# Reshaping a minibinder for a molybdenum cofactor carrier

The target is a molybdenum cofactor carrier: MSSEPDSYVIDKIVSGGQTGVDRAALDAALRLGIECGGWCPLGRWAEDGEIAEHYPLQETESPDPAERTSLNVSESDGTLVLADEGLDDGSMLTVELAQKLGKSCLIFDFQGKGHVSDVRDWIVRDEVKILNVAGGRESTSPGIYELSIGFLTELFGSLKS

The starting binder has 74 residues: MVVIEVFRNLEPSEPVRKIGDYYVEIYKTPEGKYMIAVYKDKDDRRIAALGFAESKEEIEEAIEKALEELKEEQ

Predicted structure:
């Protein structure tokens, strides 16, 4: 007996595999059965060590995080940046690359008044099928993984078709 | 052009500046870099122009460049 897989408005979630927001996006996608992937730095580097092999990430040719960030932005239809009381350098780089590459980008700060539905509406409006998720890392925004996994689980769940 | 949205609840690092008909918000990272977001309307979620500065001394130039790009895009 097989069951029919869930159908979602988006086709794929990508991230860079870092702690915090990146990791939460991969974990939420895996939990919900949404295809995930993305580029990570050569050596599968993150601040908490080597990114676990079960995350289906491809390595760039460089250990420089900027290369994987550029590829994740350029190969997606839109980028969601999650922040908690402001952007760190990595998140700011993502926004800059989205601007330079002419890619849709939405910045959502957990301390603000926005809601999951605002992000869902953006995804639908801009027809984002491959969603790049970026944002703060755990060292600069302690607790952002827990905030992000809750938010993204709700967001992705709201994208069921 | 640039298609970047912010829910107008991201806290600027400095008081909002009004320059002509534009509103300029400045965001600082913990590492000391700056993003300059220019809005046409104080309640608009869409960023009309972006600038980036590596230090506080570069902010004014980044603002000027972002505003000039807006005028040239018209």
């Amino acid at each position: 007996m097989s069951s029919e897989p869930d159908s979602y408005v988006i086709d794929k979630i990508v991230s860079g595999g870092q702690t915090g927001v990146d990791r939460a996006a991969l974990d939420a996608a895996l939990r919900l059965g949404i295809e995930c992937g993305g580029w990570c730095p050569l050596g599968r580097w993150a601040e908490d060590g080597e990114i676990a092999e079960h995350y289906p990430l491809q390595e760039t040719e460089s250990p420089d995080p900027a290369e994987r960030t550029s590829l994740n932005v350029s190969e997606s239809d839109g980028t969601l940046v999650l922040a908690d009381e402001g952007l760190d350098d990595g998140s700011m780089l993502t926004v800059e690359l989205a601007q330079k590459l002419g890619k849709s980008c939405l910045i959502f700060d957990f301390q603000g008044k926005g809601h999951v539905s605002d992000v869902r509406d953006w995804i639908v409006r801009d027809e984002v099928k491959i969603l790049n998720v970026a944002g703060g890392r755990e060292s600069t925004s302690p607790g952002i993984y827990e905030l992000s996994i809750g938010f993204l689980t709700e967001l992705f769940g709201s994208l069921k078709s | 052009m640039v298609v970047i949205e912010v829910f107008r609840n991201l806290e600027p690092s400095e008081p909002v500046r009004k320059i002509g008909d534009y509103y300029v918000e400045i965001y600082k990272t913990p590492e000391g870099k700056y993003m300059i977001a220019v809005y046409k309307d104080k309640d608009d979620r869409r960023i009309a122009a972006l600038g980036f500065a590596e230090s506080k001394e570069e902010i004014e130039e980044a603002i000027e460049k972002a505003l000039e790009e807006l005028k040239e895009e018209q």

The site combines a target strand (C105 to D109), a helix bearing M92, V95 and Q99, and an acidic stretch at D88 and D89. Every residue named here with a number above 74 is the target's; the rest are the binder's. All structures and binding effects are computed, not measured. Each step mutates the best binder so far, called the working design.

## Step 1: T29D and M35L

The binder takes on T29D and M35L, and its predicted grip loosens sharply. T29 had hydrogen-bonded to D89, while M35 lay against L87, M92 and V95. Aspartate may be repelled by the acidic stretch, but the variant cannot be placed reliably.

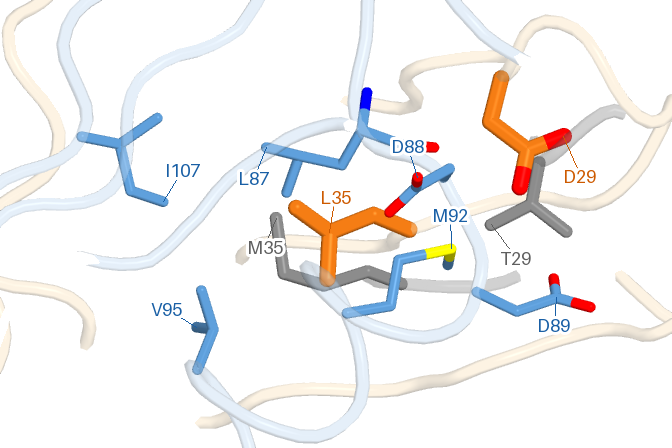
T29D and M35L near L87, D89 and M92, with old side chains gray, new ones orange and target residues blue. These views use one predicted model apiece and draw its polar contacts as dashes; the text follows the consensus of the predictions, so the two can differ.

## Step 2: E31N and Y34W

E31N with Y34W makes the design bind far worse in the prediction. E31 had hydrogen-bonded to the D89 backbone, whereas Y34 only grazed M92. No trustworthy complex emerges to show which mutation matters.

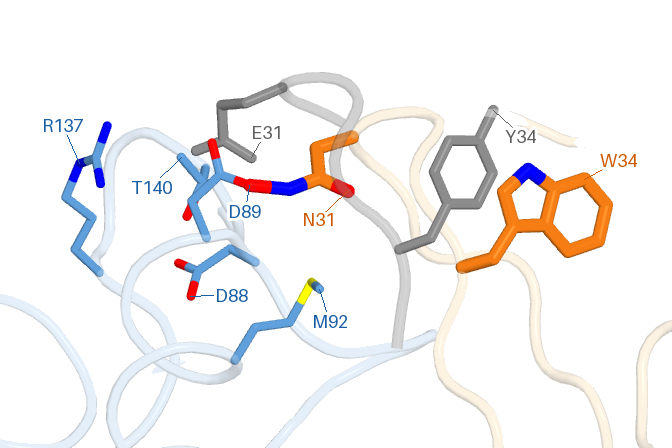
E31N and Y34W near D89, M92 and R137.

## Step 3: N9G

In predicted binding, the N9G variant is improved, and it becomes the working design. N9 had rested on G112; glycine hardly reaches the target, but F7 gains a backbone hydrogen bond with I107. A more flexible loop may help the binder's first strand pair with the target's.

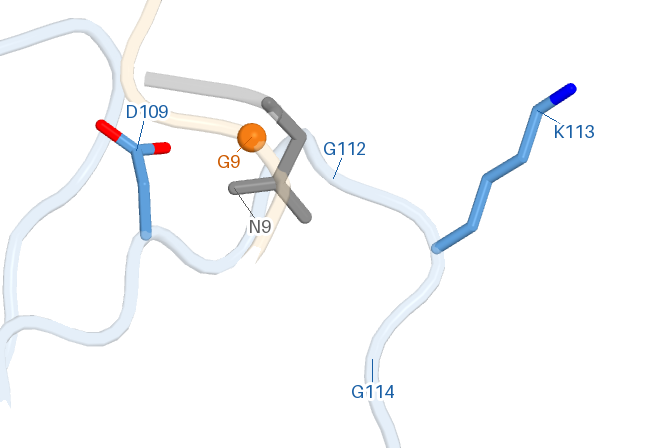
N9G beside D109 and G112.

## Step 4: I4R

I4R loosens the modelled grip and is dropped. Isoleucine had sat against C105, which arginine only brushes, and V3 loses its backbone bond to that residue. The strand pairing seems to fray at this end.

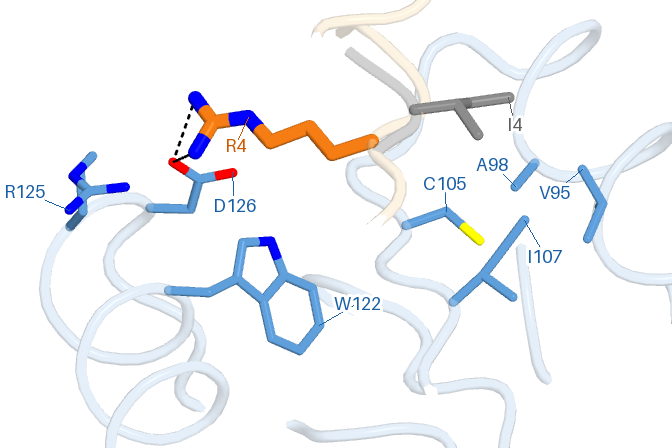
I4R near V95, C105 and R125.

## Step 5: R8K and L10D

R8K and L10D make predicted binding far worse, leaving no dependable pose. R8 had little contact, while L10 covered G86 and L87. Putting a charge on that patch is the likelier problem, though neither mutation is tested alone.

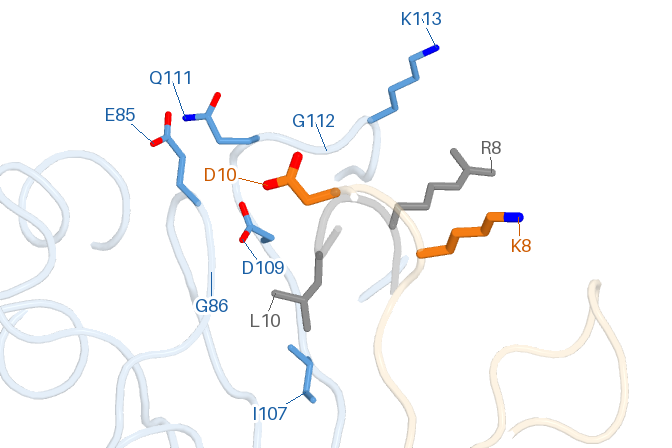
R8K and L10D, laid onto the earlier design's pose, near G86, D109 and K113.

## Step 6: F7I and P30K

With F7I and P30K, computed binding is improved, and both are kept. I7 retains phenylalanine's contacts with L106, F108 and D118. Where P30 simply leaned on D88, K30 also reaches G86 and T140 and hydrogen-bonds to the backbones of D84 and L87. Unlike proline, lysine offers a backbone NH and a positive charge, plausibly suiting this acidic loop, although the gain belongs to the pair.

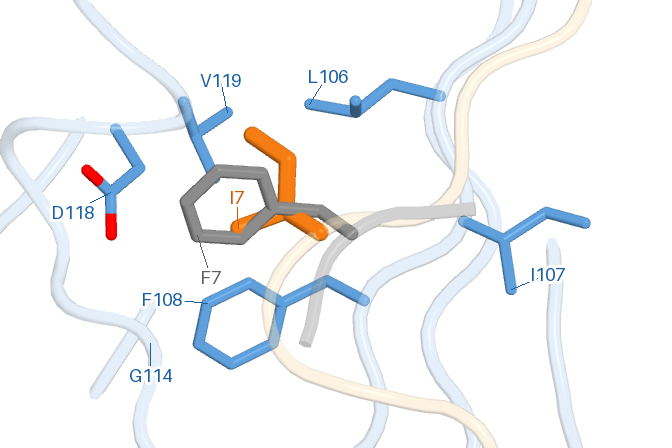
F7I beside L106, F108 and D118.

## Step 7: T29M and M35I

After T29M and M35I, the predicted hold is much looser. M29 lies on G86, L87 and M92 but lacks threonine's hydrogen bond to D89. The shorter, branched I35 scarcely reaches L87 and M92, which methionine had covered. Either loss could matter.

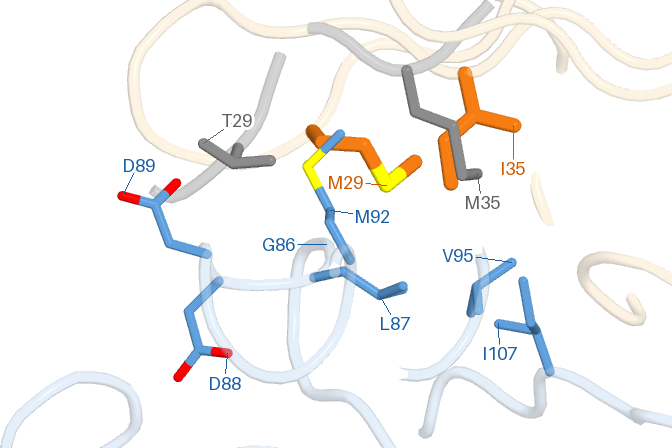
T29M and M35I near L87, D89 and M92.

## Step 8: L10H and E31S

L10H with E31S is expected to make the design bind worse. H10 keeps D109 but leaves G86 and L87. S31 hydrogen-bonds to D89, yet gives up glutamate's salt bridge with R137, and T29 loses its own bond to D89. Both binder loops appear less well anchored.

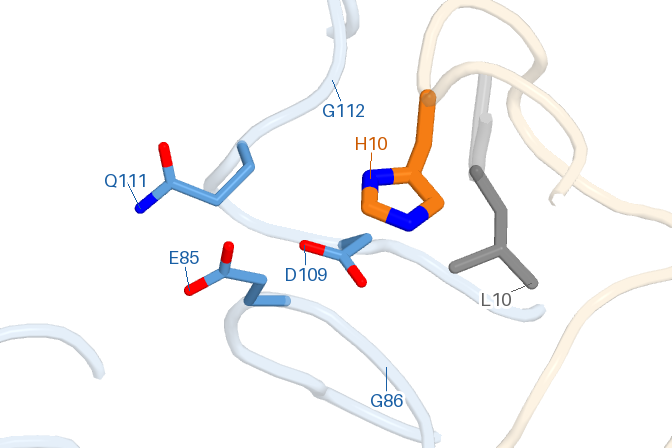
L10H near G86 and D109, with the old binder laid onto the new pose.

## Step 9: I7Y and K30Y

For the I7Y and K30Y variant, modelled binding is impaired. Y7 keeps isoleucine's contacts and adds G114. Y30 preserves the bonds to D84 and L87 but loses touch with T140. That loss, or the missing positive charge, may be the cost.

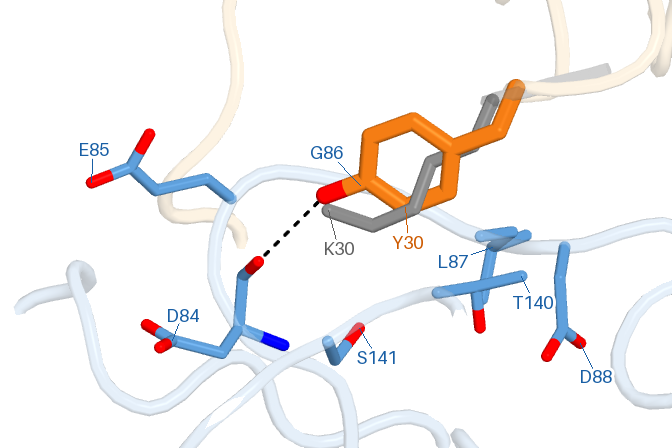
K30Y among D84, L87, D88 and T140.

## Step 10: K30I and E31H

The binder receives K30I and E31H, and its computed grip slackens greatly. I30 loses lysine's links to D84 and T140. H31 stays against D88 and D89, without the R137 salt bridge or the bond to the D89 backbone. Shape alone seems insufficient in this polar region.

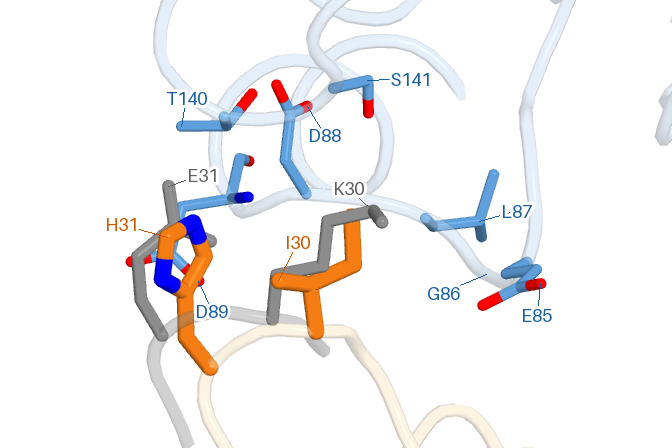
K30I and E31H beside D88, D89 and T140.

## Step 11: I7Y and R8H

I7Y and R8H make little difference to predicted binding, so the working design stays. R8's salt bridge with D118 disappears as H8 settles on K113 and G114. Y7 trades its F108 contact for a hydrogen bond to D118, perhaps compensating.

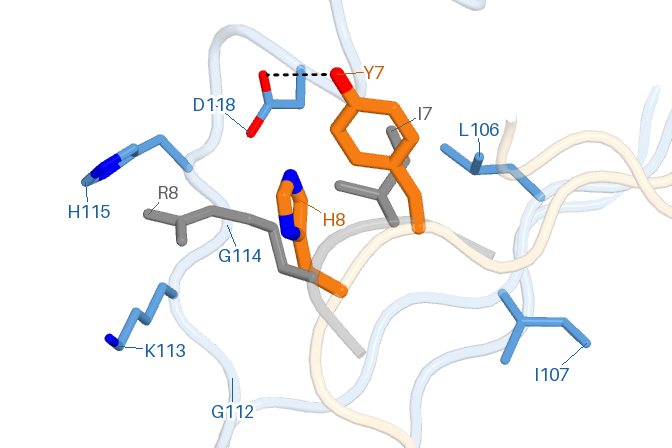
I7Y and R8H near L106, K113 and D118.

## Step 12: L50W and F52Y

In predicted binding, the L50W and F52Y variant is badly impaired. W50 still meets Q99 and adds V95, while Y52 keeps M92 and E96. The contacts do not explain the drop.

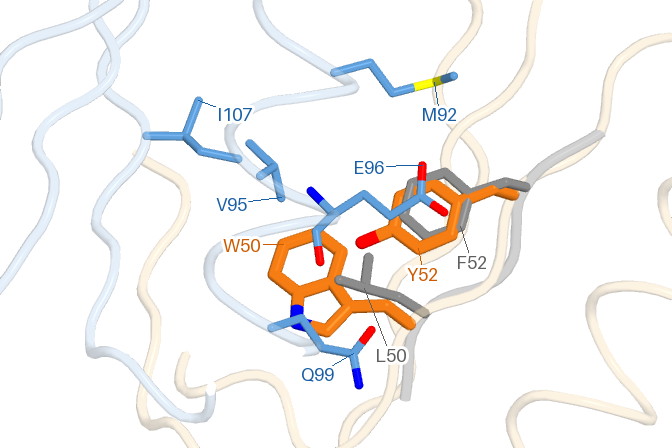
L50W and F52Y along M92, V95, E96 and Q99.

## Step 13: E31P and M35F

E31P and M35F weaken the modelled hold. Proline remains beside D88 and D89 but forfeits glutamate's hydrogen bond and salt bridge. F35 touches L87 and I107, leaving M92 and V95; a rigid ring may follow the helix less well than methionine.

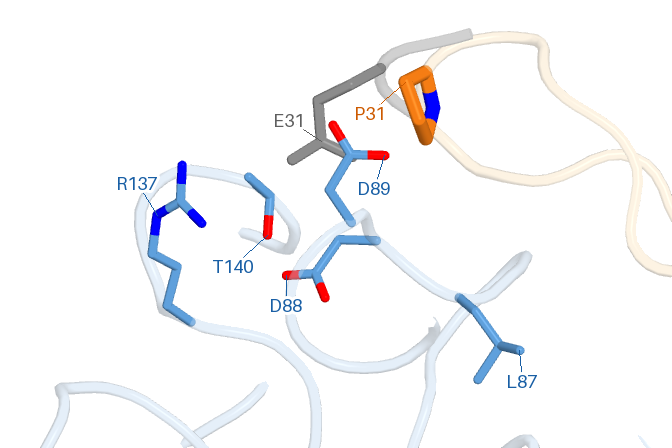
E31P near D88, D89 and R137.

## Step 14: V6A and R8I

V6A and R8I make the design bind better in the prediction, and both carry forward. A6 exchanges valine's packing against I107 for a backbone hydrogen bond. I8 gives up the salt bridge with D118, nestles against L106, F108 and D118, and pairs its backbone with I107 and D109. Position 7 had occupied that patch, which suggests the strand has slid by one residue.

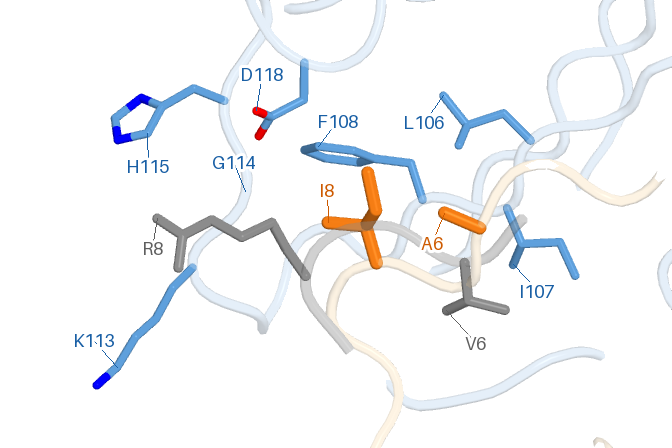
V6A and R8I beside L106, I107, F108 and D118.

## Step 15: E5D and F52L

Computed binding is impaired for the E5D and F52L variant. D5 keeps the R125 salt bridge and adds hydrogen bonds to S104 and W122, but leaves L106. The smaller L52 no longer reaches V95. Lost nonpolar contact may outweigh the new bonds.

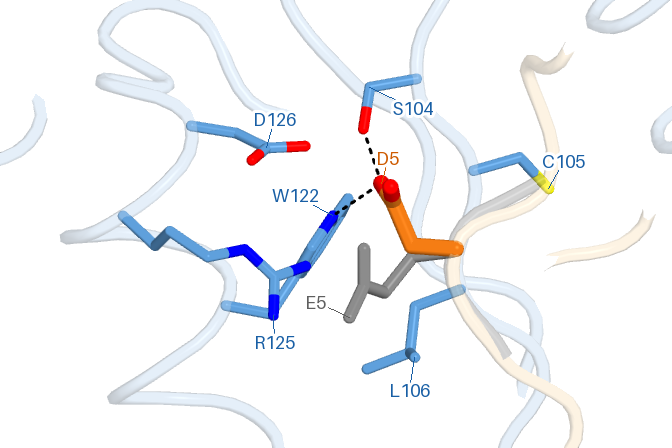
E5D near S104, W122 and R125.

## Step 16: L10Y

L10Y leaves the predicted grip about as it was and is not adopted. Tyrosine covers G86, L87 and D109, as leucine did. It adds a hydrogen bond to the L87 backbone, possibly offset by T29 losing its bond to D89.

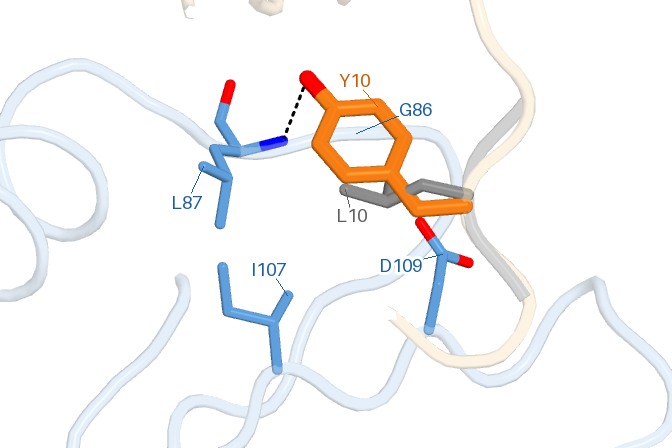
L10Y beside G86, L87 and D109.

## Step 17: E5F and F52N

E5F with F52N makes modelled binding worse. F5 turns from L106, W122 and R125 toward V95, A98 and Q99, losing the backbone bond with C105. N52 hydrogen-bonds to E96 but abandons M92 and V95, probably a poor exchange for an aromatic ring.

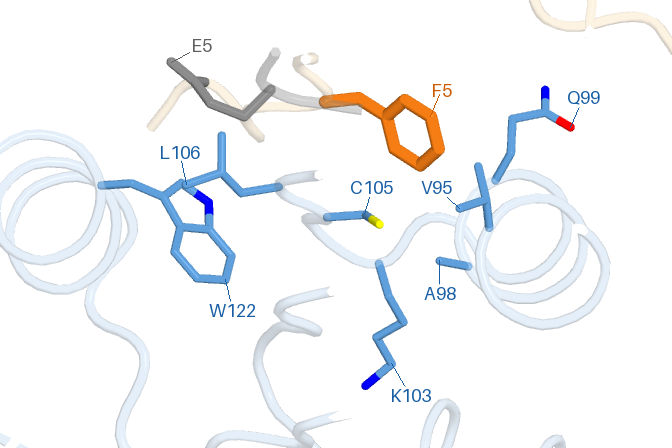
E5F near V95, A98, Q99 and C105.

## Step 18: I4R and E5I

With I4R and E5I, predicted binding is improved, and both are kept. I5 leaves glutamate's partners for V95, A98, Q99 and C105, taking over I4's nonpolar role. R4 rests on S104 and hydrogen-bonds to the backbones of G102 and C105, while A6 also pairs with C105.

I4R alone was unfavorable in step 4. Here, the apparent strand shift and the neighboring isoleucine may free position 4 to carry a charge.

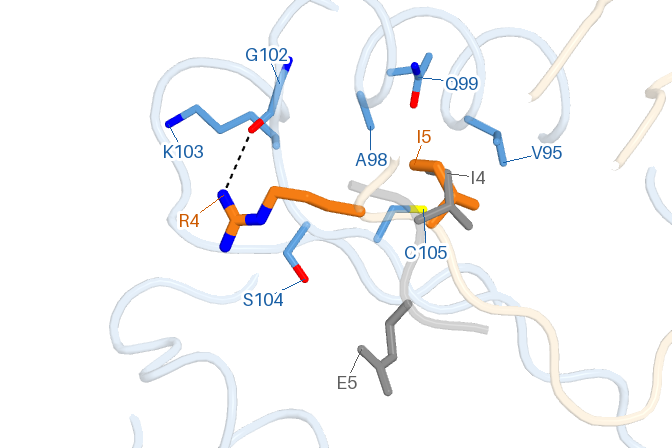
I4R and E5I near V95, Q99, G102 and C105.

## The resulting design

The best design comes from step 18 and is predicted to bind far better than the start, with a confidently modelled interface. It carries I4R, E5I, V6A, F7I, R8I, N9G and P30K.

Its sequence is: MVVRIAIIGLEPSEPVRKIGDYYVEIYKTKEGKYMIAVYKDKDDRRIAALGFAESKEEIEEAIEKALEELKEEQ

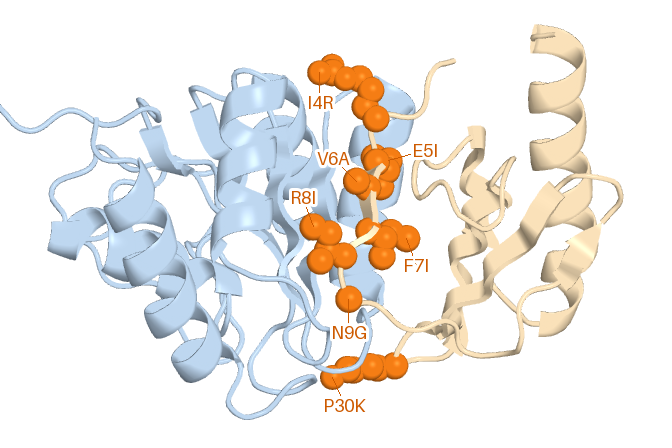
The whole final complex, with the target pale blue, the binder pale orange and side chains that differ from the start as orange spheres.

## What this target wants

The predictions favor a binder strand that pairs its backbone with target C105, I107 and D109. In the best arrangement, isoleucine at binder position 5 faces V95 and A98, isoleucine at 7 meets I107, and isoleucine at 8 covers L106 and F108, with alanine at 6 and glycine at 9. Arginine at 4 is favored only in the setting where position 5 supplies the nonpolar contact.

At the target's acidic loop, the models prefer specific polar partners: T29 for D89, K30 for the D84 and L87 backbones, and E31 for R137, despite its acidic neighbors. Position 10 suits leucine or tyrosine, either of which covers G86 and L87. Along the helix, the preferred side chains are the nonpolar M35, L50 and F52.

The predictions argue against replacing T29, E31, M35 or F52, enlarging L50, or putting aspartate or histidine at 10. All these warnings come from paired mutations, so the cost of each alone remains uncertain.